Designing a nanobody against ependymin-related protein 1

This site on mammalian ependymin-related protein 1, from Bdelloidea, mixes oily and charged side chains across its strands and loops. A binder has to cover the oily ones without stripping water from charges that it leaves unpaired. All structures and outcomes here are computed, and none has been checked by experiment.

Target: MFIVALLCLVGIAVAQQPHPCTSPPQWEGRIFDSNEKQHDTVRGKISYDATYHRTRIIEDIEVGDDEYVFDILSLFDSGLEFVYDLKAHNCTRRPITEPWRDFGIAQNARSYGEAYIGSSSFPDAGVLITIWGGNFTIPSVNVTLSYISTWTYKGCLPVSRTVYSDTYGNDVLSIYDVTVGISDPNVFIPRRECLTAEEYAMRQALFGTPSKKN

Starting nanobody: DVQLVESGGGLVQPGGSLRLSCAASGRTSYIRAYGWFRQAPGKAREFVVAIVGDVTIKDAVSLEGRFTISRDNAKNTVYLQINSLRPEDTAVYYCASTTRRFSYNIDKPDYFDYWGQGTLVTVSS

Backbone model:
Amino acid sequence: MFIVALLCLVGIAVAQQPHPCTSPPQWEGRIFDSNEKQHDTVRGKISYDATYHRTRIIEDIEVGDDEYVFDILSLFDSGLEFVYDLKAHNCTRRPITEPWRDFGIAQNARSYGEAYIGSSSFPDAGVLITIWGGNFTIPSVNVTLSYISTWTYKGCLPVSRTVYSDTYGNDVLSIYDVTVGISDPNVFIPRRECLTAEEYAMRQALFGTPSKKN
Amino acid sequence: DVQLVESGGGLVQPGGSLRLSCAASGRTSYIRAYGWFRQAPGKAREFVVAIVGDVTIKDAVSLEGRFTISRDNAKNTVYLQINSLRPEDTAVYYCASTTRRFSYNIDKPDYFDYWGQGTLVTVSS
């Protein structure tokens, strides 16, 4: 009797639980990432493209008193990553052997409900988010890490993620200025410095434009 | 450019110890992590241990804590201490470094940009 009456009242008052989701297939944004134990701070710009399995991250890294600026293009379908050092003016080409993974909330993540960043009391003063947590284990080293992440309720846009580790230090990532879509598809064209002369000549002869929107 | 040169390999008795060195030269100030890998004949390259900044990442579970990484920043040198050596530890040992932003997949060879030529460790059977 009490259980049935309570469930009716709770059912009426209880908001629907959020569901795990993935980010939009294409988006751009800025990142701020820090790890106090590693003594690093990263400011960057990311272009994310799950449609063609590619990312571009331009990052300014402060490690102690040192500064590094890298332009990192990852082309998963080609199995290649290009790392251009903007200060040294050189490019490293390296293989990608792991499969693409969509960026999103893991299906086994625990929901901590909904909240507002900022205020819901004034127009445009806040954003409704979902809060998630979980664990993952790195099997080769048997290290289990926990995390908390936040995403916009509407649109499943990434907002933040903190990964807790005594071993690696706590990694604090903030993502901001997110826009859906890729404004300039040419951001996924490798720099000339990252191509052999033969590769560059082939691109110019076959396509005229280095980038293809696939 | 970064160059890595391993040294300290050789023939050792079972139960012995060995210390490998990895001297880094060139543009070393942007190296975010060092790792040790090994490759036995006919096998894939296997993760041994890594260090990220000043933080030691645990060795692979199968190595039972016998492998310890350390770093001397003043000398741009990374060390691998190998204790309680066994015949199955016979392999070419590789030093690797990466400039990639920190990743939880540091145990994968594809996260490392620069590689040494390797140093052979032989444990008599």

Numbering runs sequentially along each chain rather than following an antibody scheme. Every change is in the binder, mostly in its loops CDR1, CDR2 and CDR3. Each variant is compared with the reference, the best design so far.

Would tyrosine in place of Arg32 be worth ordering? Prediction: no, binding drops. In CDR1, Arg32 forms a salt bridge with the target's Asp40, whereas tyrosine only grazes target Gln38. Binder Arg101 picks up Asp40 but lets go of target Glu59, suggesting that one arginine cannot cover this acidic patch.

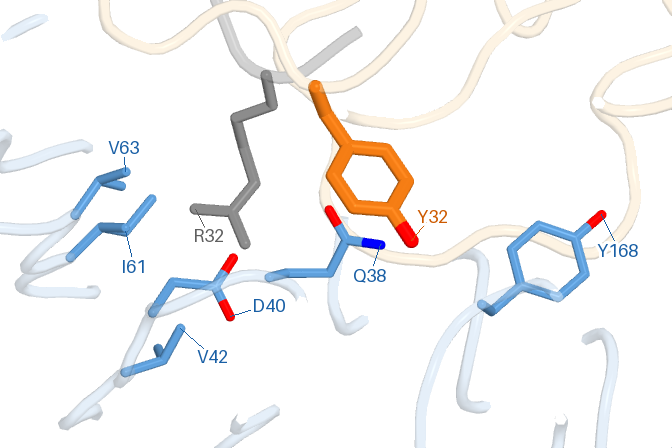
Tyrosine in place of Arg32 near target Gln38 and Asp40, with the old side chain gray, the new one orange and target residues blue. In every panel, a dashed line is a polar contact in that particular model; the text goes by what most predictions agree on, which may be fewer bonds.

Which way does binding move with phenylalanine in place of Tyr111? Prediction: it stays about level. Neither ring makes steady contact with the target from this CDR3 position, so the hydroxyl seems dispensable. The reference stays.

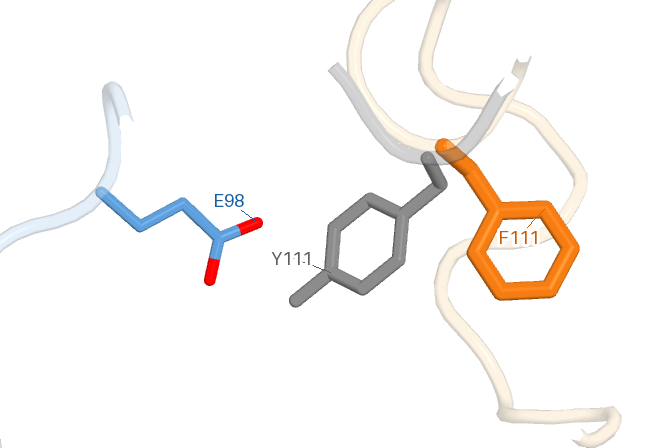
Phenylalanine in place of Tyr111, with target Glu98.

Is it worth putting serine in place of Arg27 and isoleucine in place of Val52? Prediction: probably, as a gain in binding is expected. Arg27 in CDR1 only brushes target Ala88, and serine has no steady partner. In CDR2, Val52 skims target Gln38, while the longer isoleucine rests against target Tyr168. That packing may help, though the two changes cannot be separated. Both enter the reference.

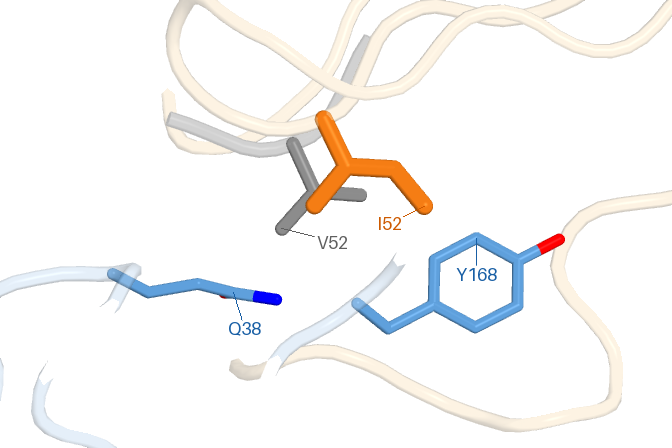
Isoleucine in place of Val52, with target Gln38 and Tyr168.

Is glycine in place of Asp59 harmful or helpful? Prediction: helpful, apparently. This CDR2 aspartate hardly meets target Ser140 and Val141, and glycine has no steady contact. The binder shifts, giving up some contacts with those two residues, while its Asp54 gains hydrogen bonds to target Lys37 and His39 and its Ile52 moves from Tyr168 to Gln38. Removing a charge or loosening the backbone may allow this. Gly59 is kept.

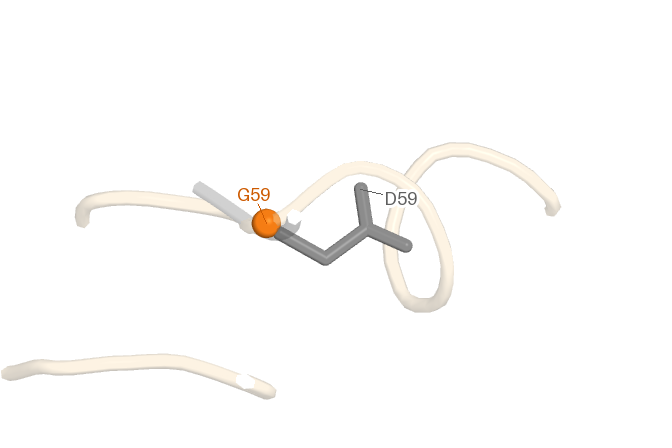
Glycine in place of Asp59, with no target residue near enough to draw.

Does the binder attach better with arginine in place of Tyr30, isoleucine in place of Arg32 and aspartate in place of Tyr104? Prediction: no, far less well. No reliable bound arrangement emerges. In the reference, Tyr30 lies against target Tyr68 and Phe70, Arg32 pairs with target Asp40, and Tyr104 in CDR3 nestles among target Phe136, Ile138, Leu145 and Tyr168. Charges replace two packed rings and a paired charge disappears, so any of the three could be responsible.

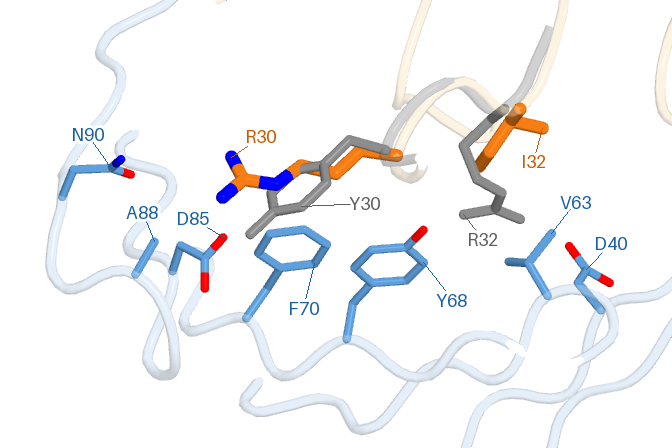
Arginine in place of Tyr30 and isoleucine in place of Arg32, laid onto the earlier pose near target Asp40, Tyr68 and Phe70.

Does asparagine in place of Gly53 hurt binding? Prediction: no, binding is essentially unchanged. Glycine in CDR2 sits loosely beside target Lys37, Gln38 and His39, and asparagine adds a hydrogen bond to the Gln38 backbone. The binder also shifts, and CDR1 swaps some contacts for others, so gains and losses may cancel. The reference keeps glycine.

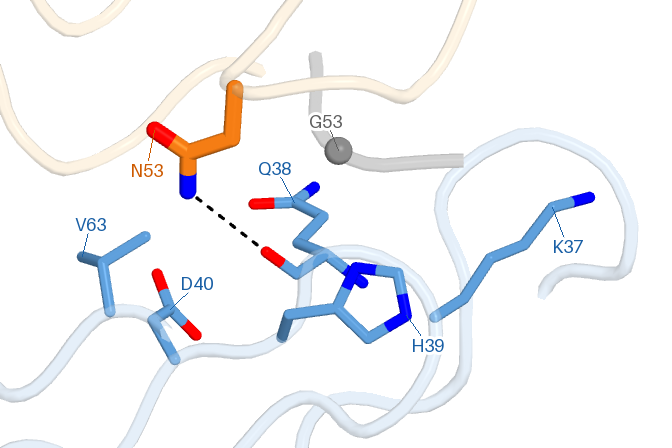
Asparagine in place of Gly53, with target Lys37, Gln38 and His39.

Would a variant with valine in place of Tyr104 bind better or worse? Prediction: much worse. Valine still touches target Phe136 and Ile138 but loses Leu145 and Tyr168, and binder Asp54 loses its hydrogen bonds. Being hydrophobic is apparently not enough here, and reach seems to matter too.

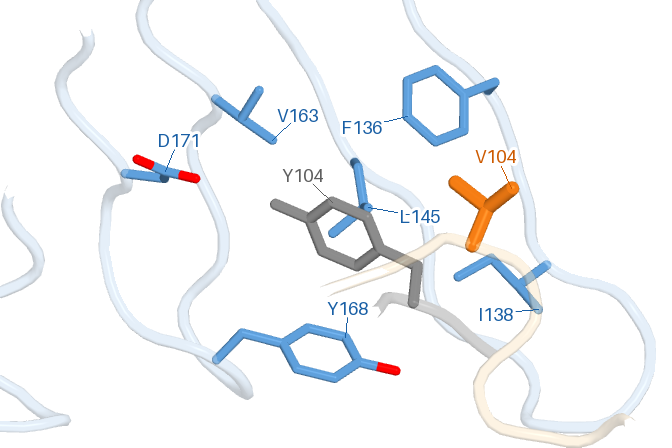
Valine in place of Tyr104, with target Phe136, Ile138, Leu145 and Tyr168.

In which direction does glutamine in place of Asp110 take binding? Prediction: steeply downward. This CDR3 aspartate rests against target Thr97. Glutamine instead forms a backbone hydrogen bond with target Arg94, and the binder shifts, losing contacts at its Tyr30 and Asp54. A short acid may suit this spot near an arginine, but the contacts do not fully explain so large a drop.

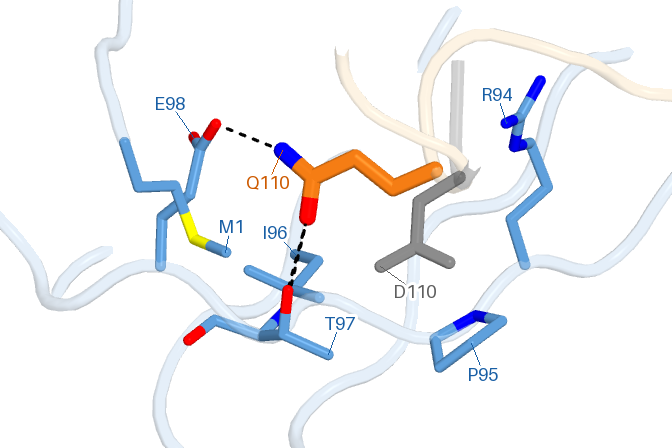
Glutamine in place of Asp110, with target Arg94, Thr97 and Glu98.

Is it worth trying aspartate in place of Gly53, phenylalanine in place of Arg100 and aspartate in place of Tyr104? Prediction: probably not, as binding falls sharply. The binder finds no convincing placement. Arg100 in CDR3 can no longer pair with target Glu81, and a charge again replaces Tyr104 amid hydrophobic neighbours. Both are plausible costs, but neither is isolated, nor is the acid at the loosely contacting position 53.

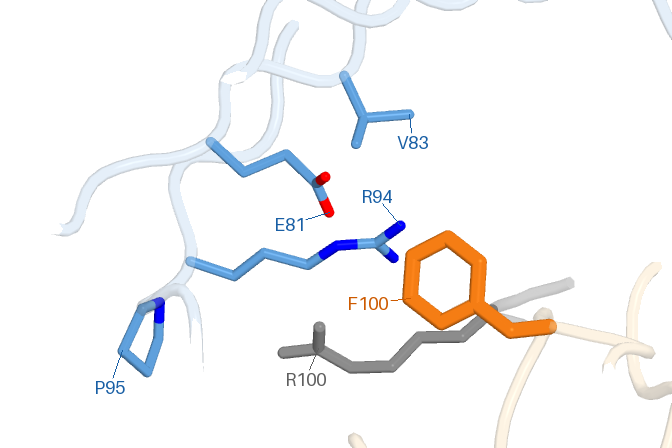
Phenylalanine in place of Arg100, laid onto the earlier pose near target Glu81 and Arg94.

Does threonine in place of Asp54 help or harm? Prediction: it does considerable harm. In CDR2, Asp54 hydrogen-bonds to target His39 and, backbone to backbone, to target Lys37. Threonine holds neither contact. Its branched, neutral side chain may suit both the histidine and the local loop shape less well.

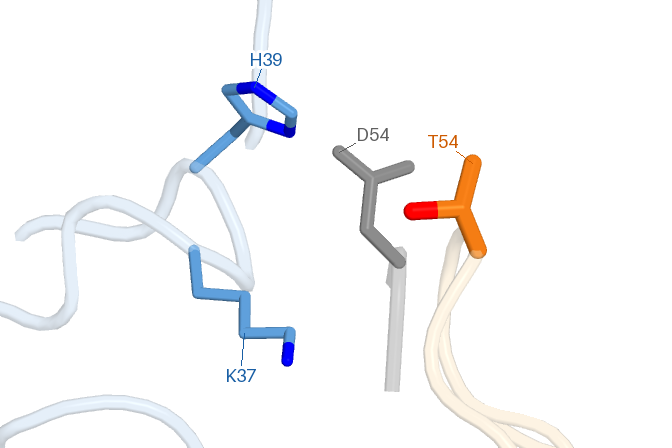
Threonine in place of Asp54, with target Lys37 and His39.

Is attachment better with phenylalanine in place of Tyr104 and valine in place of Ile106? Prediction: no, it weakens. The binder shifts, and phenylalanine keeps target Phe136 and Ile138 but loses Leu145 and Tyr168. Position 106 loses its faint touch on Tyr168. The tyrosine hydroxyl may help seat CDR3, although the valine could equally contribute.

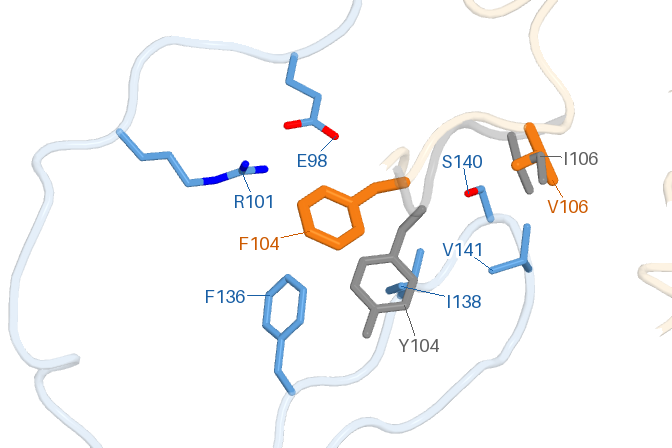
Phenylalanine in place of Tyr104 and valine in place of Ile106 near target Phe136 and Ile138, with the old binder laid onto the new pose.

Does binding suffer with glycine in place of Ser29, asparagine in place of Gly53 and tryptophan in place of Asp113? Prediction: no, it improves. Asp113 in CDR3 scarcely reaches target Arg94, whereas tryptophan spreads over target Phe70, Ile72 and Val83. As the binder shifts, Asn53 hydrogen-bonds to target Gln38 and position 29 loses its backbone bond to target Tyr68. Asn53 alone made little difference, and covering the oily patch is a plausible explanation, though tryptophan is not tested separately. All three carry forward.

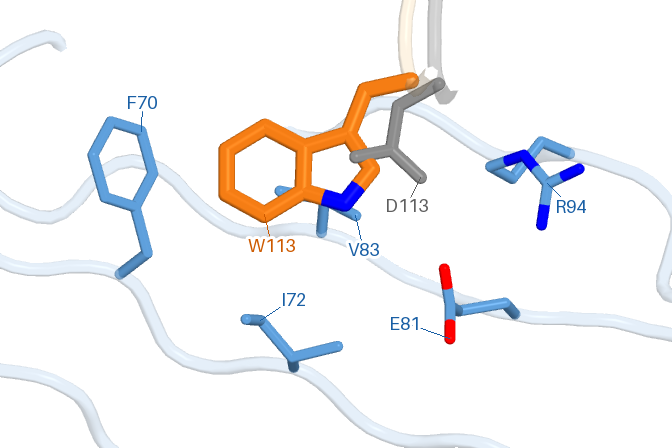
Tryptophan in place of Asp113 near target Phe70, Ile72 and Val83, with the old binder laid onto the new pose.

Should one order leucine in place of Ile52, serine in place of Pro109 and serine in place of Asp110? Prediction: no, binding drops. Leucine grazes target Gln38 just as isoleucine does, but Ser109 loses proline's backbone bond to target Arg94. In this reference, Asp110 forms a salt bridge with Arg94 and hydrogen bonds to target Thr97 and Glu98, while serine bonds only to Glu98. The thinner network is a likely cost, though no single change can be blamed.

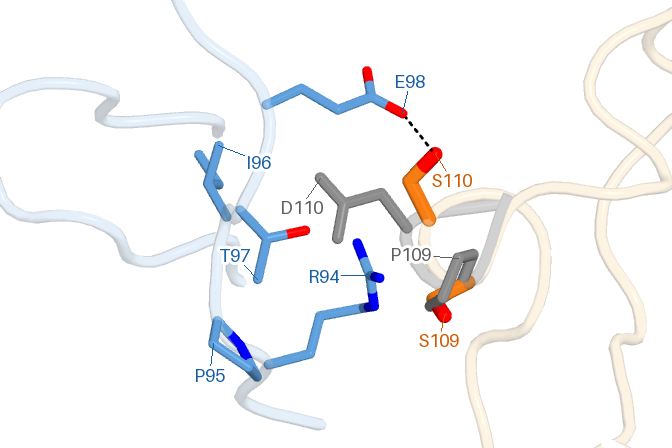
Serines in place of Pro109 and Asp110, with target Arg94, Thr97 and Glu98.

Which way does binding go with phenylalanine in place of Tyr30, aspartate in place of Ile52 and valine in place of Trp113? Prediction: far downward. No dependable complex is modelled. Tyr30, which lies against target Val63 and Tyr68, loses its hydroxyl, and a charge arrives near target Gln38. Valine is probably too small for the patch that Trp113 covers, but the three effects are entangled.

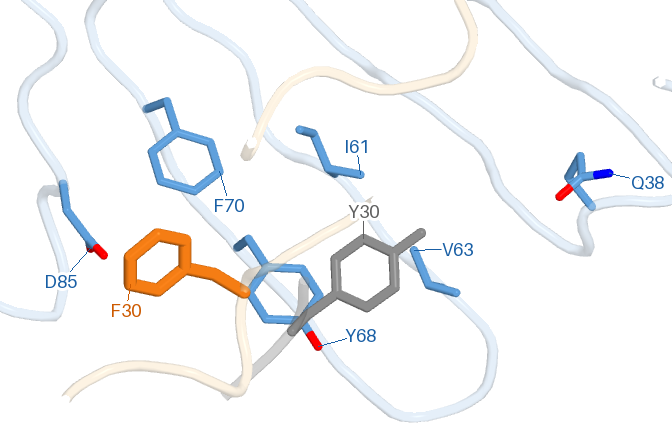
Phenylalanine in place of Tyr30, with target Val63, Tyr68 and Phe70.

Is tyrosine in place of Ile52 worthwhile? Prediction: probably, since binding is expected to rise. Isoleucine only skims target Gln38, while tyrosine packs against it, perhaps because a flat ring suits an amide. CDR3 also adjusts: Phe102 gains target Ile138, and Tyr104 leaves target Leu145 and hydrogen-bonds to target Glu98. Tyr52 is kept.

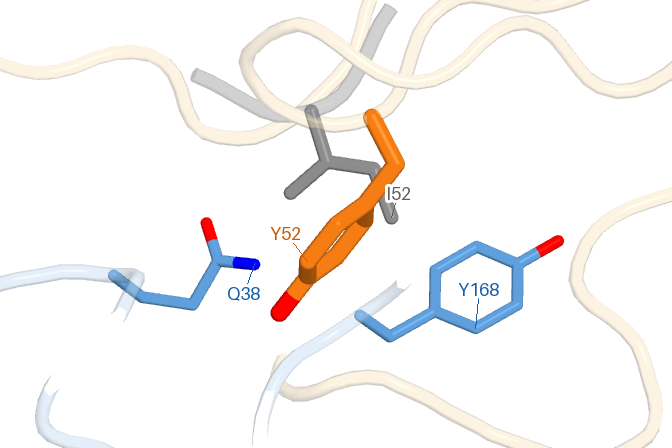
Tyrosine in place of Ile52, with target Gln38 and Tyr168.

This last variant is the best overall. It carries Ser27, Gly29, Tyr52, Asn53, Gly59 and Trp113, and is predicted to bind far better than the starting nanobody, with a confidently modelled interface.

Final nanobody: DVQLVESGGGLVQPGGSLRLSCAASGSTGYIRAYGWFRQAPGKAREFVVAIYNDVTIKGAVSLEGRFTISRDNAKNTVYLQINSLRPEDTAVYYCASTTRRFSYNIDKPDYFWYWGQGTLVTVSS

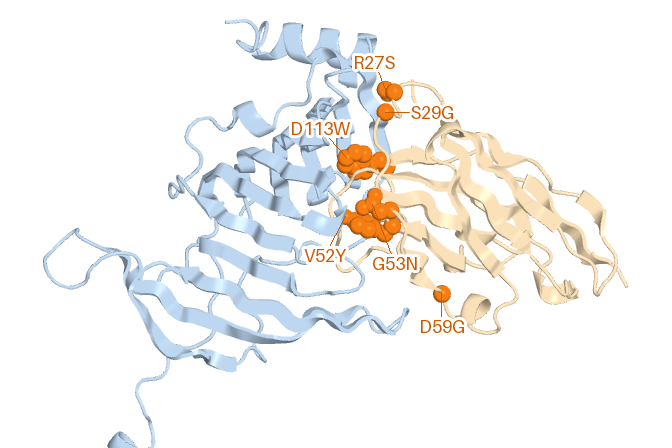
The final complex, with the target pale blue, the binder pale orange and side chains that differ from the start as orange spheres.

The predictions favor large rings on this target's oily surfaces. Binder Trp113 covers target Phe70, Ile72 and Val83, and binder Tyr30 meets target Ile61, Val63 and Tyr68. Binder Phe102 ends up against target Phe136, Ile138, Leu145 and Tyr168, with binder Tyr104 alongside. At target Gln38, tyrosine is favored at binder position 52.

They also favor paired charges. Binder Arg32, Arg100 and Arg101 meet the target's Asp40, Glu81 and Asp33/Glu59 respectively, while binder Asp110 pairs with target Arg94. Avoid shrinking or charging position 104, trading Arg32 for tyrosine, or neutralizing Asp54 or Asp110. Weakly engaged positions such as 52, 59 and 113 appear to offer the most room for predicted gains.